Nanobody variants against a bacterial pseudouridine synthase

The target is a bacterial pseudouridine synthase: MRLNAYLARAGVASRRKADELIKTGRVTVNGEPGQLNTFVEKRDRVELDGKPLARQPLAYVLLHKPAGVVTTASDPNGRPTVVELVSDHKTRLVPVGRLDADTTGALLLTNDGDLAHRLAHPRYEVEKIYEAEVEGEPSDDALRQLEQGVELDDGRTAPARARRLAPSRIELEIHEGKKHQVKRMLAAVGHPVVRLHRGRYAGLTLKGLGPGESRELTGAEVERLRSPRAS

The starting nanobody, numbered sequentially along its chain, is: EVQLVESGGGLVQAGGSLRLFCAASGFISTPDQMAWLRQAPGKRREWVALILPDGTKLYAKSVKDRFTISRDNAKNTVSLQMNSLKPEDTAIYFCAKIEIGRGKIIESWGQGTQVTVSS

Backbone model:
Amino acid sequence: MRLNAYLARAGVASRRKADELIKTGRVTVNGEPGQLNTFVEKRDRVELDGKPLARQPLAYVLLHKPAGVVTTASDPNGRPTVVELVSDHKTRLVPVGRLDADTTGALLLTNDGDLAHRLAHPRYEVEKIYEAEVEGEPSDDALRQLEQGVELDDGRTAPARARRLAPSRIELEIHEGKKHQVKRMLAAVGHPVVRLHRGRYAGLTLKGLGPGESRELTGAEVERLRSPRAS
Amino acid sequence: EVQLVESGGGLVQAGGSLRLFCAASGFISTPDQMAWLRQAPGKRREWVALILPDGTKLYAKSVKDRFTISRDNAKNTVSLQMNSLKPEDTAIYFCAKIEIGRGKIIESWGQGTQVTVSS
Repeated sequence: MRLNAYLARAGVASRRKADELIKTGRVTVNGEPGQLNTFVEKRDRVELDGKPLARQPLAYVLLHKPAGVVTTASDPNGRPTVVELVSDHKTRLVPVGRLDADTTGALLLTNDGDLAHRLAHPRYEVEKIYEAEVEGEPSDDALRQLEQGVELDDGRTAPARARRLAPSRIELEIHEGKKHQVKRMLAAVGHPVVRLHRGRYAGLTLKGLGPGESRELTGAEVERLRSPRAS
Repeated sequence: EVQLVESGGGLVQAGGSLRLFCAASGFISTPDQMAWLRQAPGKRREWVALILPDGTKLYAKSVKDRFTISRDNAKNTVSLQMNSLKPEDTAIYFCAKIEIGRGKIIESWGQGTQVTVSS
């Protein structure tokens, strides 16, 4: 296993930040300074700042994120974080992507840095399905605009699917993740979001999972997430 | 406009118990998300307990199994039962109301109540 992957799996840093830790001499392997090309064997002892980093098994947790919980690893304002909600204190997990603090729904947490990076990267077009309660009652024309693409400050949105669940509630499927994208799209068509819920992420659903609850992924679910062709 | 007033703080010996209350007045939208946070001297404010609109209760690891959050929607109050108190629980405790709407979170805060746990 490469040293930066070992650090990411331990939940210490992203792979990019793990490279910084290695470059600055903060990481040792068997007492010797680690390098970017260092490969960690099963018997090797890895330390960060002189403290041992135990090998961690891969873990994959789906959280039903409640509102008012933030996706950062720590919050300077003292708000609860998603990491705290899924804490087994022996397992260091980080969120894959982000949900806004006021948004509820499906959030994946893992210590698998390679998978997290792949799922977050735009080129993989990870499926996200949202339910939005909005102001007013969007017309069929407004839904068509959402589907065809909406001009935002940072570019036009990609094609999406939209369907009506109720007069002021819609389902929106997107395969990209611009900042606050769903909220900005709906505001741009004249129907600001009142409440936003992500019911599905990368094929993962919240069946049997109430707000604040979490579960481990099945082996089949993990395998689907690793496949570039899985939806 | 929501106003929050905390009460029930005081001095207590380690191992003792204390119950905090938070009274809410003004415009109140139910079901709302309510929280207790605390700030110890020289430390950042930290979350302690959270009650969701559906009644689900969540706790920080440091207080789990010792603290209990409760809400009475009819009286517009939230309480925090604190048992098995430790010196590290010494802090100013704040009540917060978390309103979710219009794609934003609006947080209302009380002024806080001091809890001091002597060893």

All structures and binding effects here are computed by a model, not measured.

Trial 1. How does G101Y, in the binder's CDR3, change binding to the target?

Result: It leaves predicted binding about as is, so the starting design remains the current lead. Gly101 only grazes target Val194, and the tyrosine finds no lasting partner. Binder Lys61 loses its packing against target Ser87, and binder Arg102 its backbone hydrogen bond with Val194, at no evident net cost.

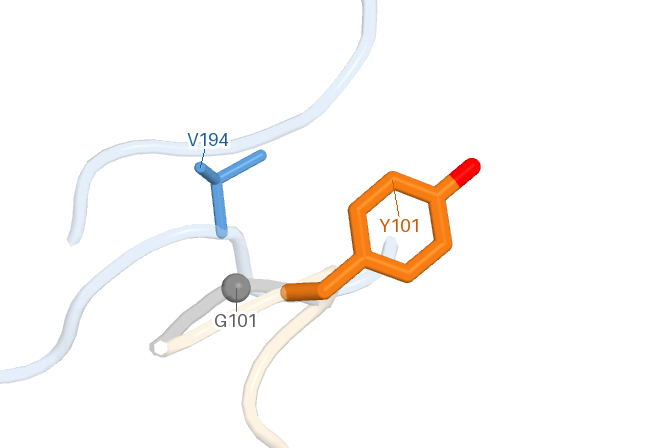
G101Y is shown near target Val194, with the old side chain in gray, the new one in orange and the target's residues in blue. These views use one predicted model apiece and draw its polar contacts as dashes; the text counts only contacts that most of the models share.

Trial 2. Does P31R, in CDR1, help or harm binding?

Result: It helps, by prediction, and P31R joins the current lead. Pro31 has no stable contact with the target, while the longer arginine comes close to target Arg195. Like charges ordinarily repel, so this contact does not explain the gain.

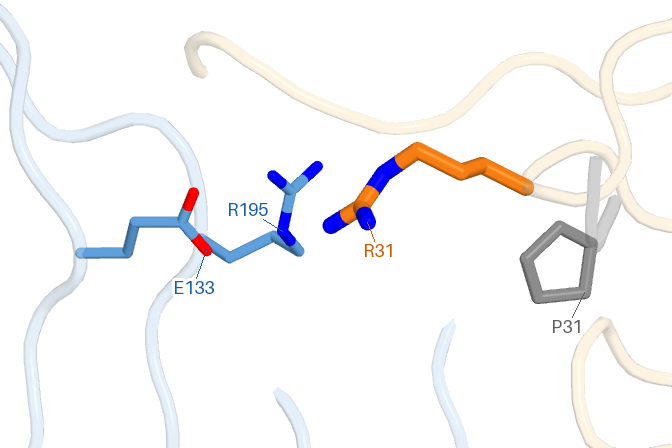
P31R is shown with target Glu133 and Arg195.

Trial 3. Is the I100F variant, changed in CDR3, a stronger binder than the current lead?

Result: No, it is predicted to be far weaker, and the swap is dropped. Ile100 rests against target Ala67 and Asp102. Phenylalanine keeps both and adds target Gly68, but binder Arg102 stops packing against target Val194. The ring may be too bulky to fit without shifting the rest of the loop.

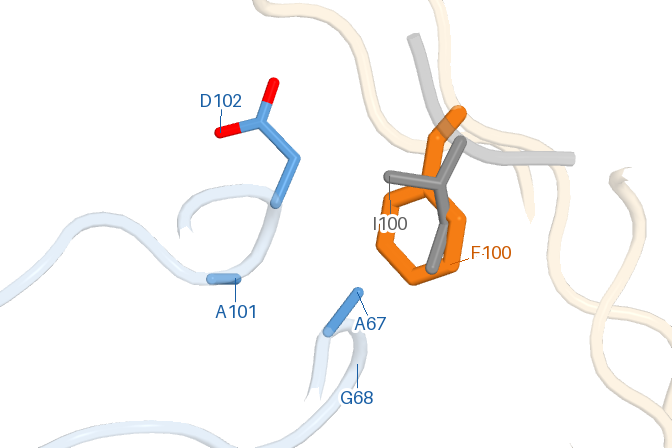
I100F is shown with target Ala67, Gly68, Ala101 and Asp102.

Trial 4. Does I105L, in CDR3, improve affinity for the target?

Result: Yes, predicted affinity improves, and I105L is carried forward with P31R. Ile105 lies against target Ala101 and Asp102, and leucine reaches target Gly68 as well. The backbone of binder Gly103 gains hydrogen bonds to target Lys183 and Val193, and binder Gln33 settles against target Ala67. In exchange, binder Trp47, Ile100 and Arg102 lose their packing with target Glu84, Asp102 and Val194, respectively. Leucine branches farther from the backbone than isoleucine, which may let the loop seat better.

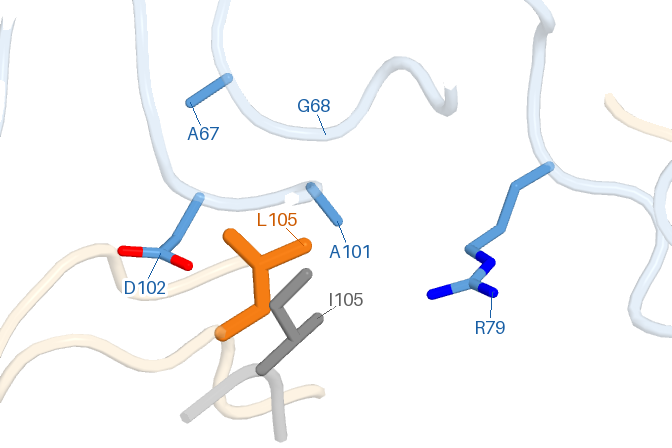
I105L is shown with target Ala67, Gly68, Arg79, Ala101 and Asp102.

Trial 5. What does R102K, in CDR3, do to binding?

Result: It leaves modelled binding much the same, and the current lead keeps arginine. Arg102 only brushes target Glu135, Val193 and Val194, while Lys102 forms a backbone-to-backbone hydrogen bond with Val194. Both are long and positive, and that bond uses no side-chain atoms, which may be why either serves.

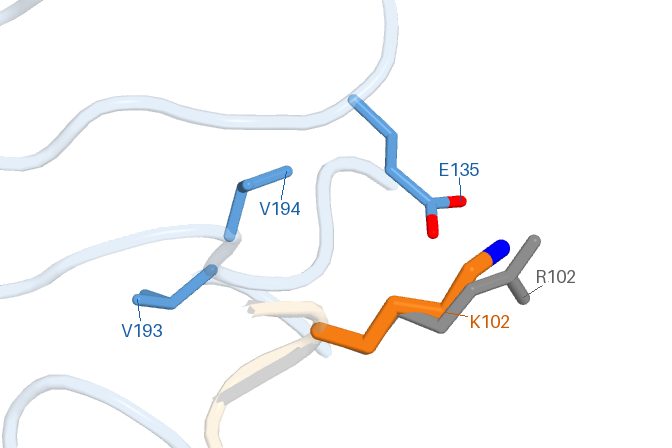
R102K is shown with target Glu135, Val193 and Val194.

Trial 6. Plainly put, does L105K, in CDR3, help or harm binding?

Result: It harms predicted binding severely, so Leu105 stays. Leucine fits against target Gly68, Ala101 and Asp102, whereas the lysine variant cannot be placed on the target with confidence. A positive charge might seem a good match for that aspartate, but the position appears to need nonpolar packing instead.

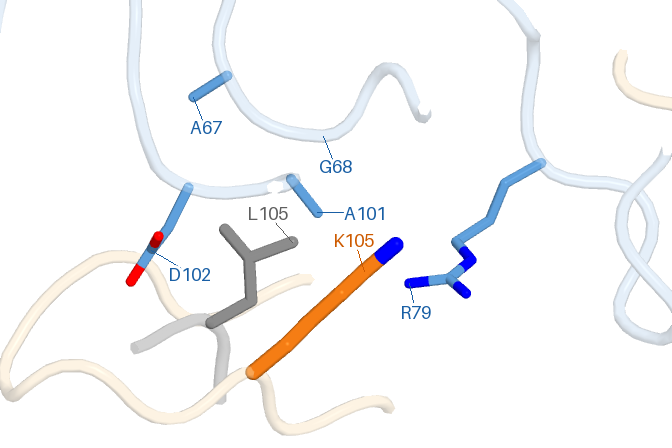
L105K is shown with target Ala67, Gly68, Arg79, Ala101 and Asp102.

Trial 7. Does L58E, in CDR2, make a stronger binder than the current lead?

Result: No, it makes a much weaker one in the prediction and is set aside. Leu58 lightly touches target Pro66, Leu85 and Gly212. The glutamate variant has no reliable bound arrangement to inspect, but a charge beside this largely nonpolar patch would plausibly lose water without gaining a partner.

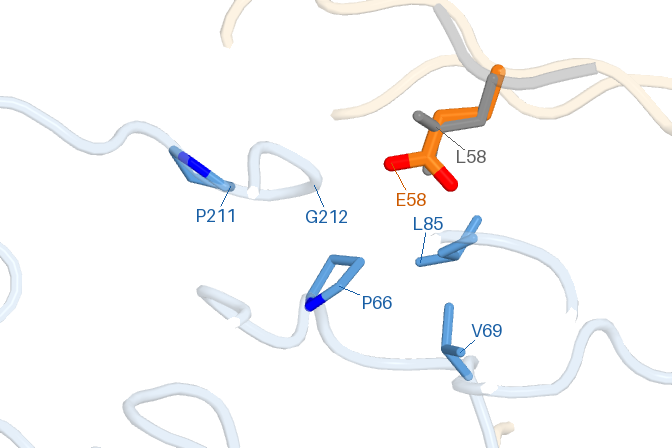
L58E is shown with the variant laid onto the earlier design's pose, near target Pro66, Val69, Leu85, Pro211 and Gly212.

Trial 8. Does affinity improve with I100V, in CDR3?

Result: Yes, computed affinity improves, and the current lead now carries P31R, I100V and I105L. Ile100 leans on target Ala67. Valine gives up that contact, and its backbone hydrogen-bonds to target Arg195. Being a carbon smaller while still branched and nonpolar, it may let the main chain settle into a better position.

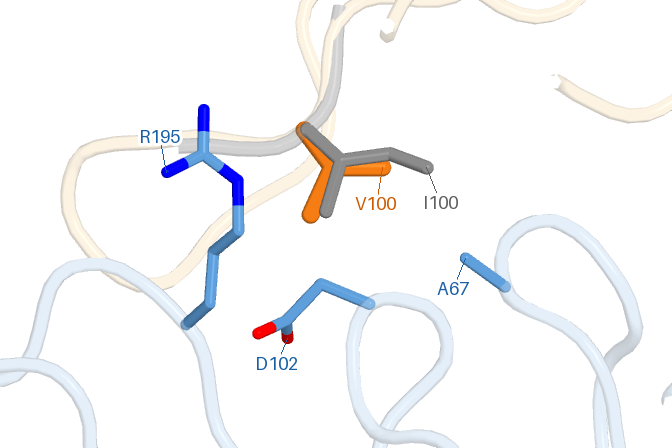
I100V is shown with target Ala67, Asp102 and Arg195.

Trial 9. How does K104N, in CDR3, affect binding?

Result: It sharply erodes predicted binding, and Lys104 is retained. The lysine makes only glancing contact with target Asp102, yet with asparagine the model finds no convincing way to seat the binder. So faint a contact does not explain so large a loss, though the positive charge or the loop's shape may matter.

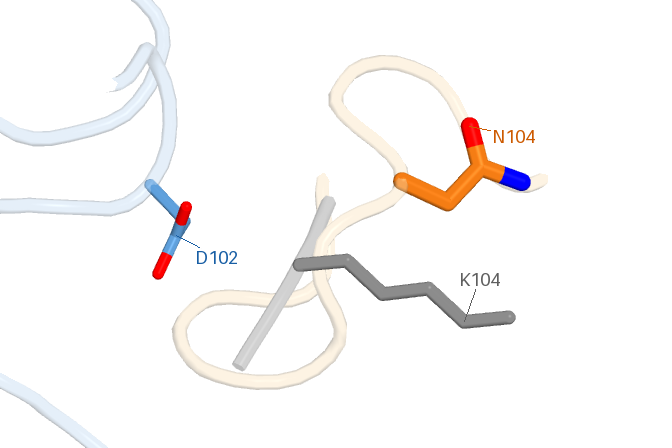
K104N is shown with the variant laid onto the earlier design's pose, near target Asp102.

Trial 10. Is L50H, in CDR2, helpful or harmful to binding?

Result: It is predicted to be very harmful, and the current lead stands. Leu50 just reaches target Ala67, and the histidine variant's placement is too uncertain to assign contacts. One possibility is that a rigid, more polar ring disturbs a part of the binding face that leucine supports.

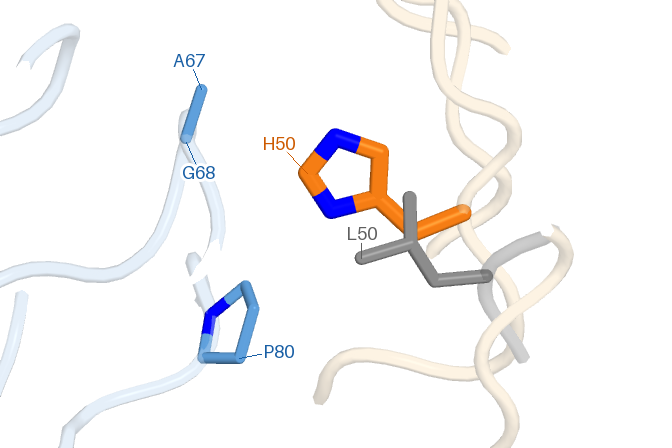
L50H is shown with target Ala67, Gly68 and Pro80.

Trial 11. Is the Q33A variant, changed in CDR1, a stronger binder than the current lead?

Result: No, it is computed to be roughly equivalent, and Gln33 stays. The glutamine sits against target Ala67 and hydrogen-bonds to its backbone, while alanine holds no contact. The bond may add little because it replaces similar bonds that both partners would make with water.

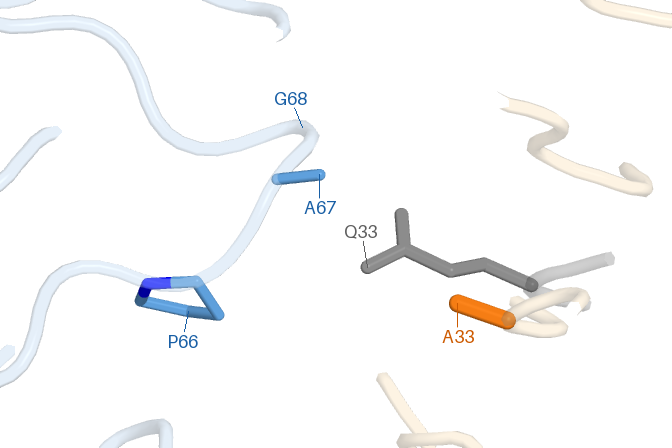
Q33A is shown with target Pro66, Ala67 and Gly68.

Trial 12. Does L52S, in CDR2, improve the binder's affinity?

Result: No, predicted affinity drops steeply, and the swap is discarded. Leu52 nestles against target Pro66 and Pro211, and the small, polar serine keeps hold of neither. Binder Arg31 also loses its packing with target Arg195, and binder Gly103 its bonds to target Lys183 and Val193, although binder Leu37 gains contact with target Gly78. Such scattered changes suggest that leucine against the proline rings helps position the whole binder.

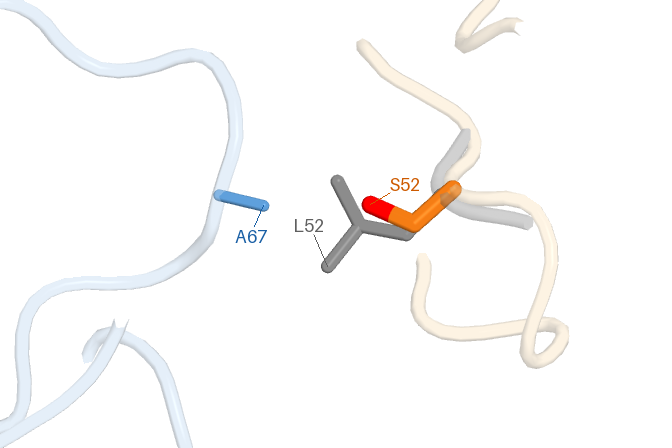
L52S is shown with the old binder laid onto the new pose, near target Ala67.

Trial 13. How does V100Q, in CDR3, change binding?

Result: It erodes modelled binding, so Val100 remains. In place of valine's backbone bond to target Arg195, glutamine packs against target Ala67 and Arg195 and hydrogen-bonds to the backbone of target Asp102. Binder Arg102 also gains a salt bridge with target Glu135. These additions may not repay the cost of confining a longer, polar side chain.

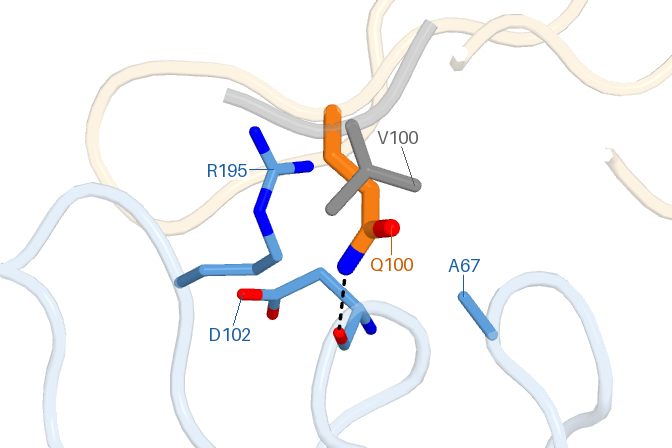
V100Q is shown with target Ala67, Asp102 and Arg195.

Trial 14. Does K104R, in CDR3, help or harm binding?

Result: Neither, really, according to the prediction, and the current lead keeps lysine. Both side chains only skim target Asp102. Taken with the loss for asparagine, this suggests that the position favors a long, positive side chain, even without a close salt bridge.

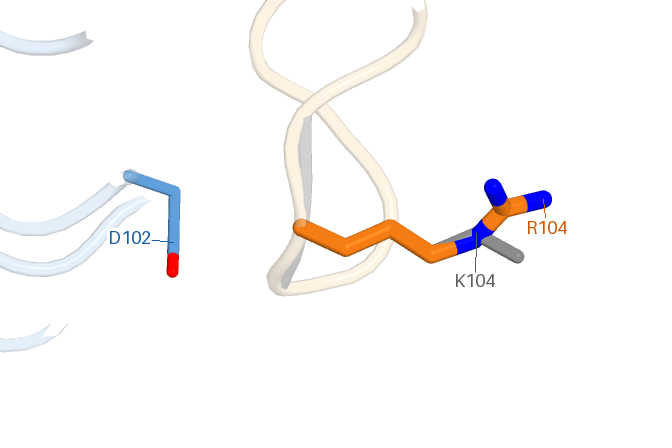
K104R is shown with target Asp102.

Trial 15. With L58V in CDR2, is the binder stronger than the current lead?

Result: No, it is expected to be far weaker, and Leu58 is kept. Leucine rests on target Gly212, whereas the shorter valine meets target Leu85 instead. Since both valine and glutamate fare poorly, this spot seems to need leucine's reach and shape as well as its nonpolar character.

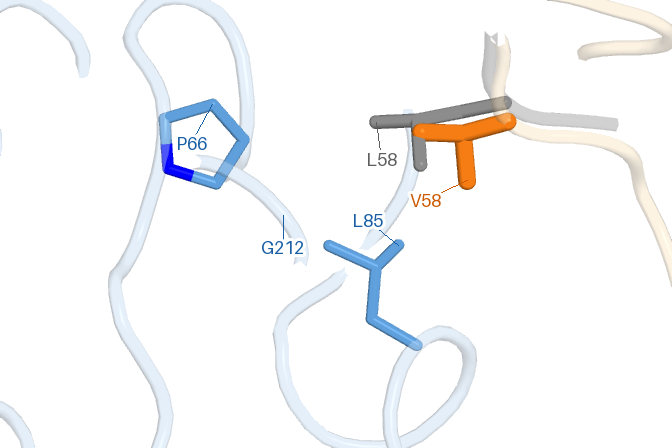
L58V is shown with target Pro66, Leu85 and Gly212.

Trial 16. Does E107H, in CDR3, improve affinity for the target?

Result: No, predicted affinity drops, and Glu107 stays. Either residue makes only marginal contact with target Arg79. The drop comes even though binder Val100 gains packing with target Ala67 and binder Arg102 gains a salt bridge with target Glu135. Losing a negative charge near Arg79 could be responsible, but the contacts do not settle it.

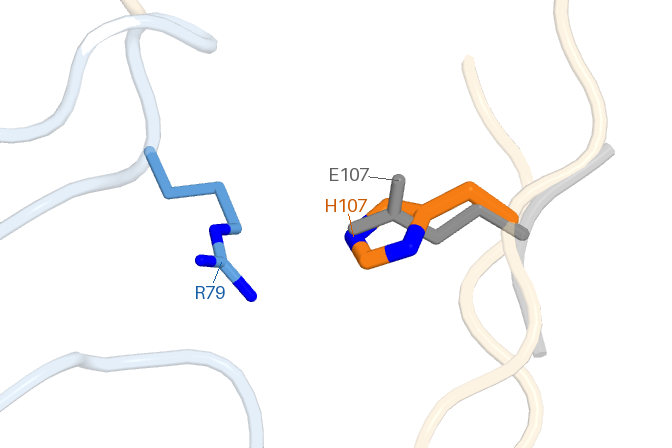
E107H is shown with target Arg79.

The best design carries P31R, I100V and I105L, and is predicted to bind far better than the starting nanobody, with a confidently modelled interface. Its sequence is: EVQLVESGGGLVQAGGSLRLFCAASGFISTRDQMAWLRQAPGKRREWVALILPDGTKLYAKSVKDRFTISRDNAKNTVSLQMNSLKPEDTAIYFCAKIEVGRGKLIESWGQGTQVTVSS

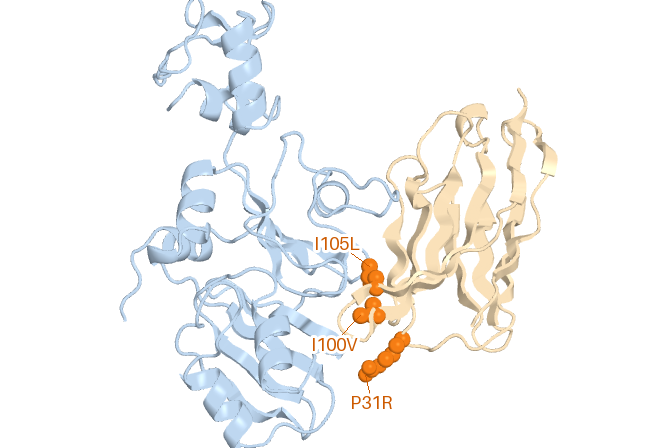
The whole final complex is shown with the target in pale blue, the binder in pale orange and the side chains that differ from the start as orange spheres.

For this target, the predictions favor nonpolar side chains of closely matched size and shape. Binder Leu52 covers target Pro66 and Pro211, binder Leu58 meets target Gly212, and binder Leu105 fits against target Gly68, Ala101 and Asp102. At binder position 100, compact valine does best of the residues tried.

Backbone hydrogen bonds carry much of the remaining interface: binder Val100 to target Arg195, binder Arg102 to target Val194, and binder Gly103 to target Lys183, Val193 and Val194. Framework Trp47 bonds with target Gly78 and Glu84 and lies against target Pro80, though neither it nor Gly103 is tested by a swap.

Among the binder's charged residues, the predictions favor lysine or arginine at 104, glutamate at 107 and arginine at 31. In the final model Arg31 forms a salt bridge with target Glu133, which may offset the like charge of target Arg195. Lysine at 102, alanine at 33 and tyrosine at 101 make little difference.

The swaps to avoid, by prediction, put a bulky ring or a long polar chain at 100, a charge at 58 or 105, a shorter side chain at 52 or 58, asparagine at 104, or histidine at 50 or 107. A light contact, as at 50 and 104, does not mean that a position is free to change.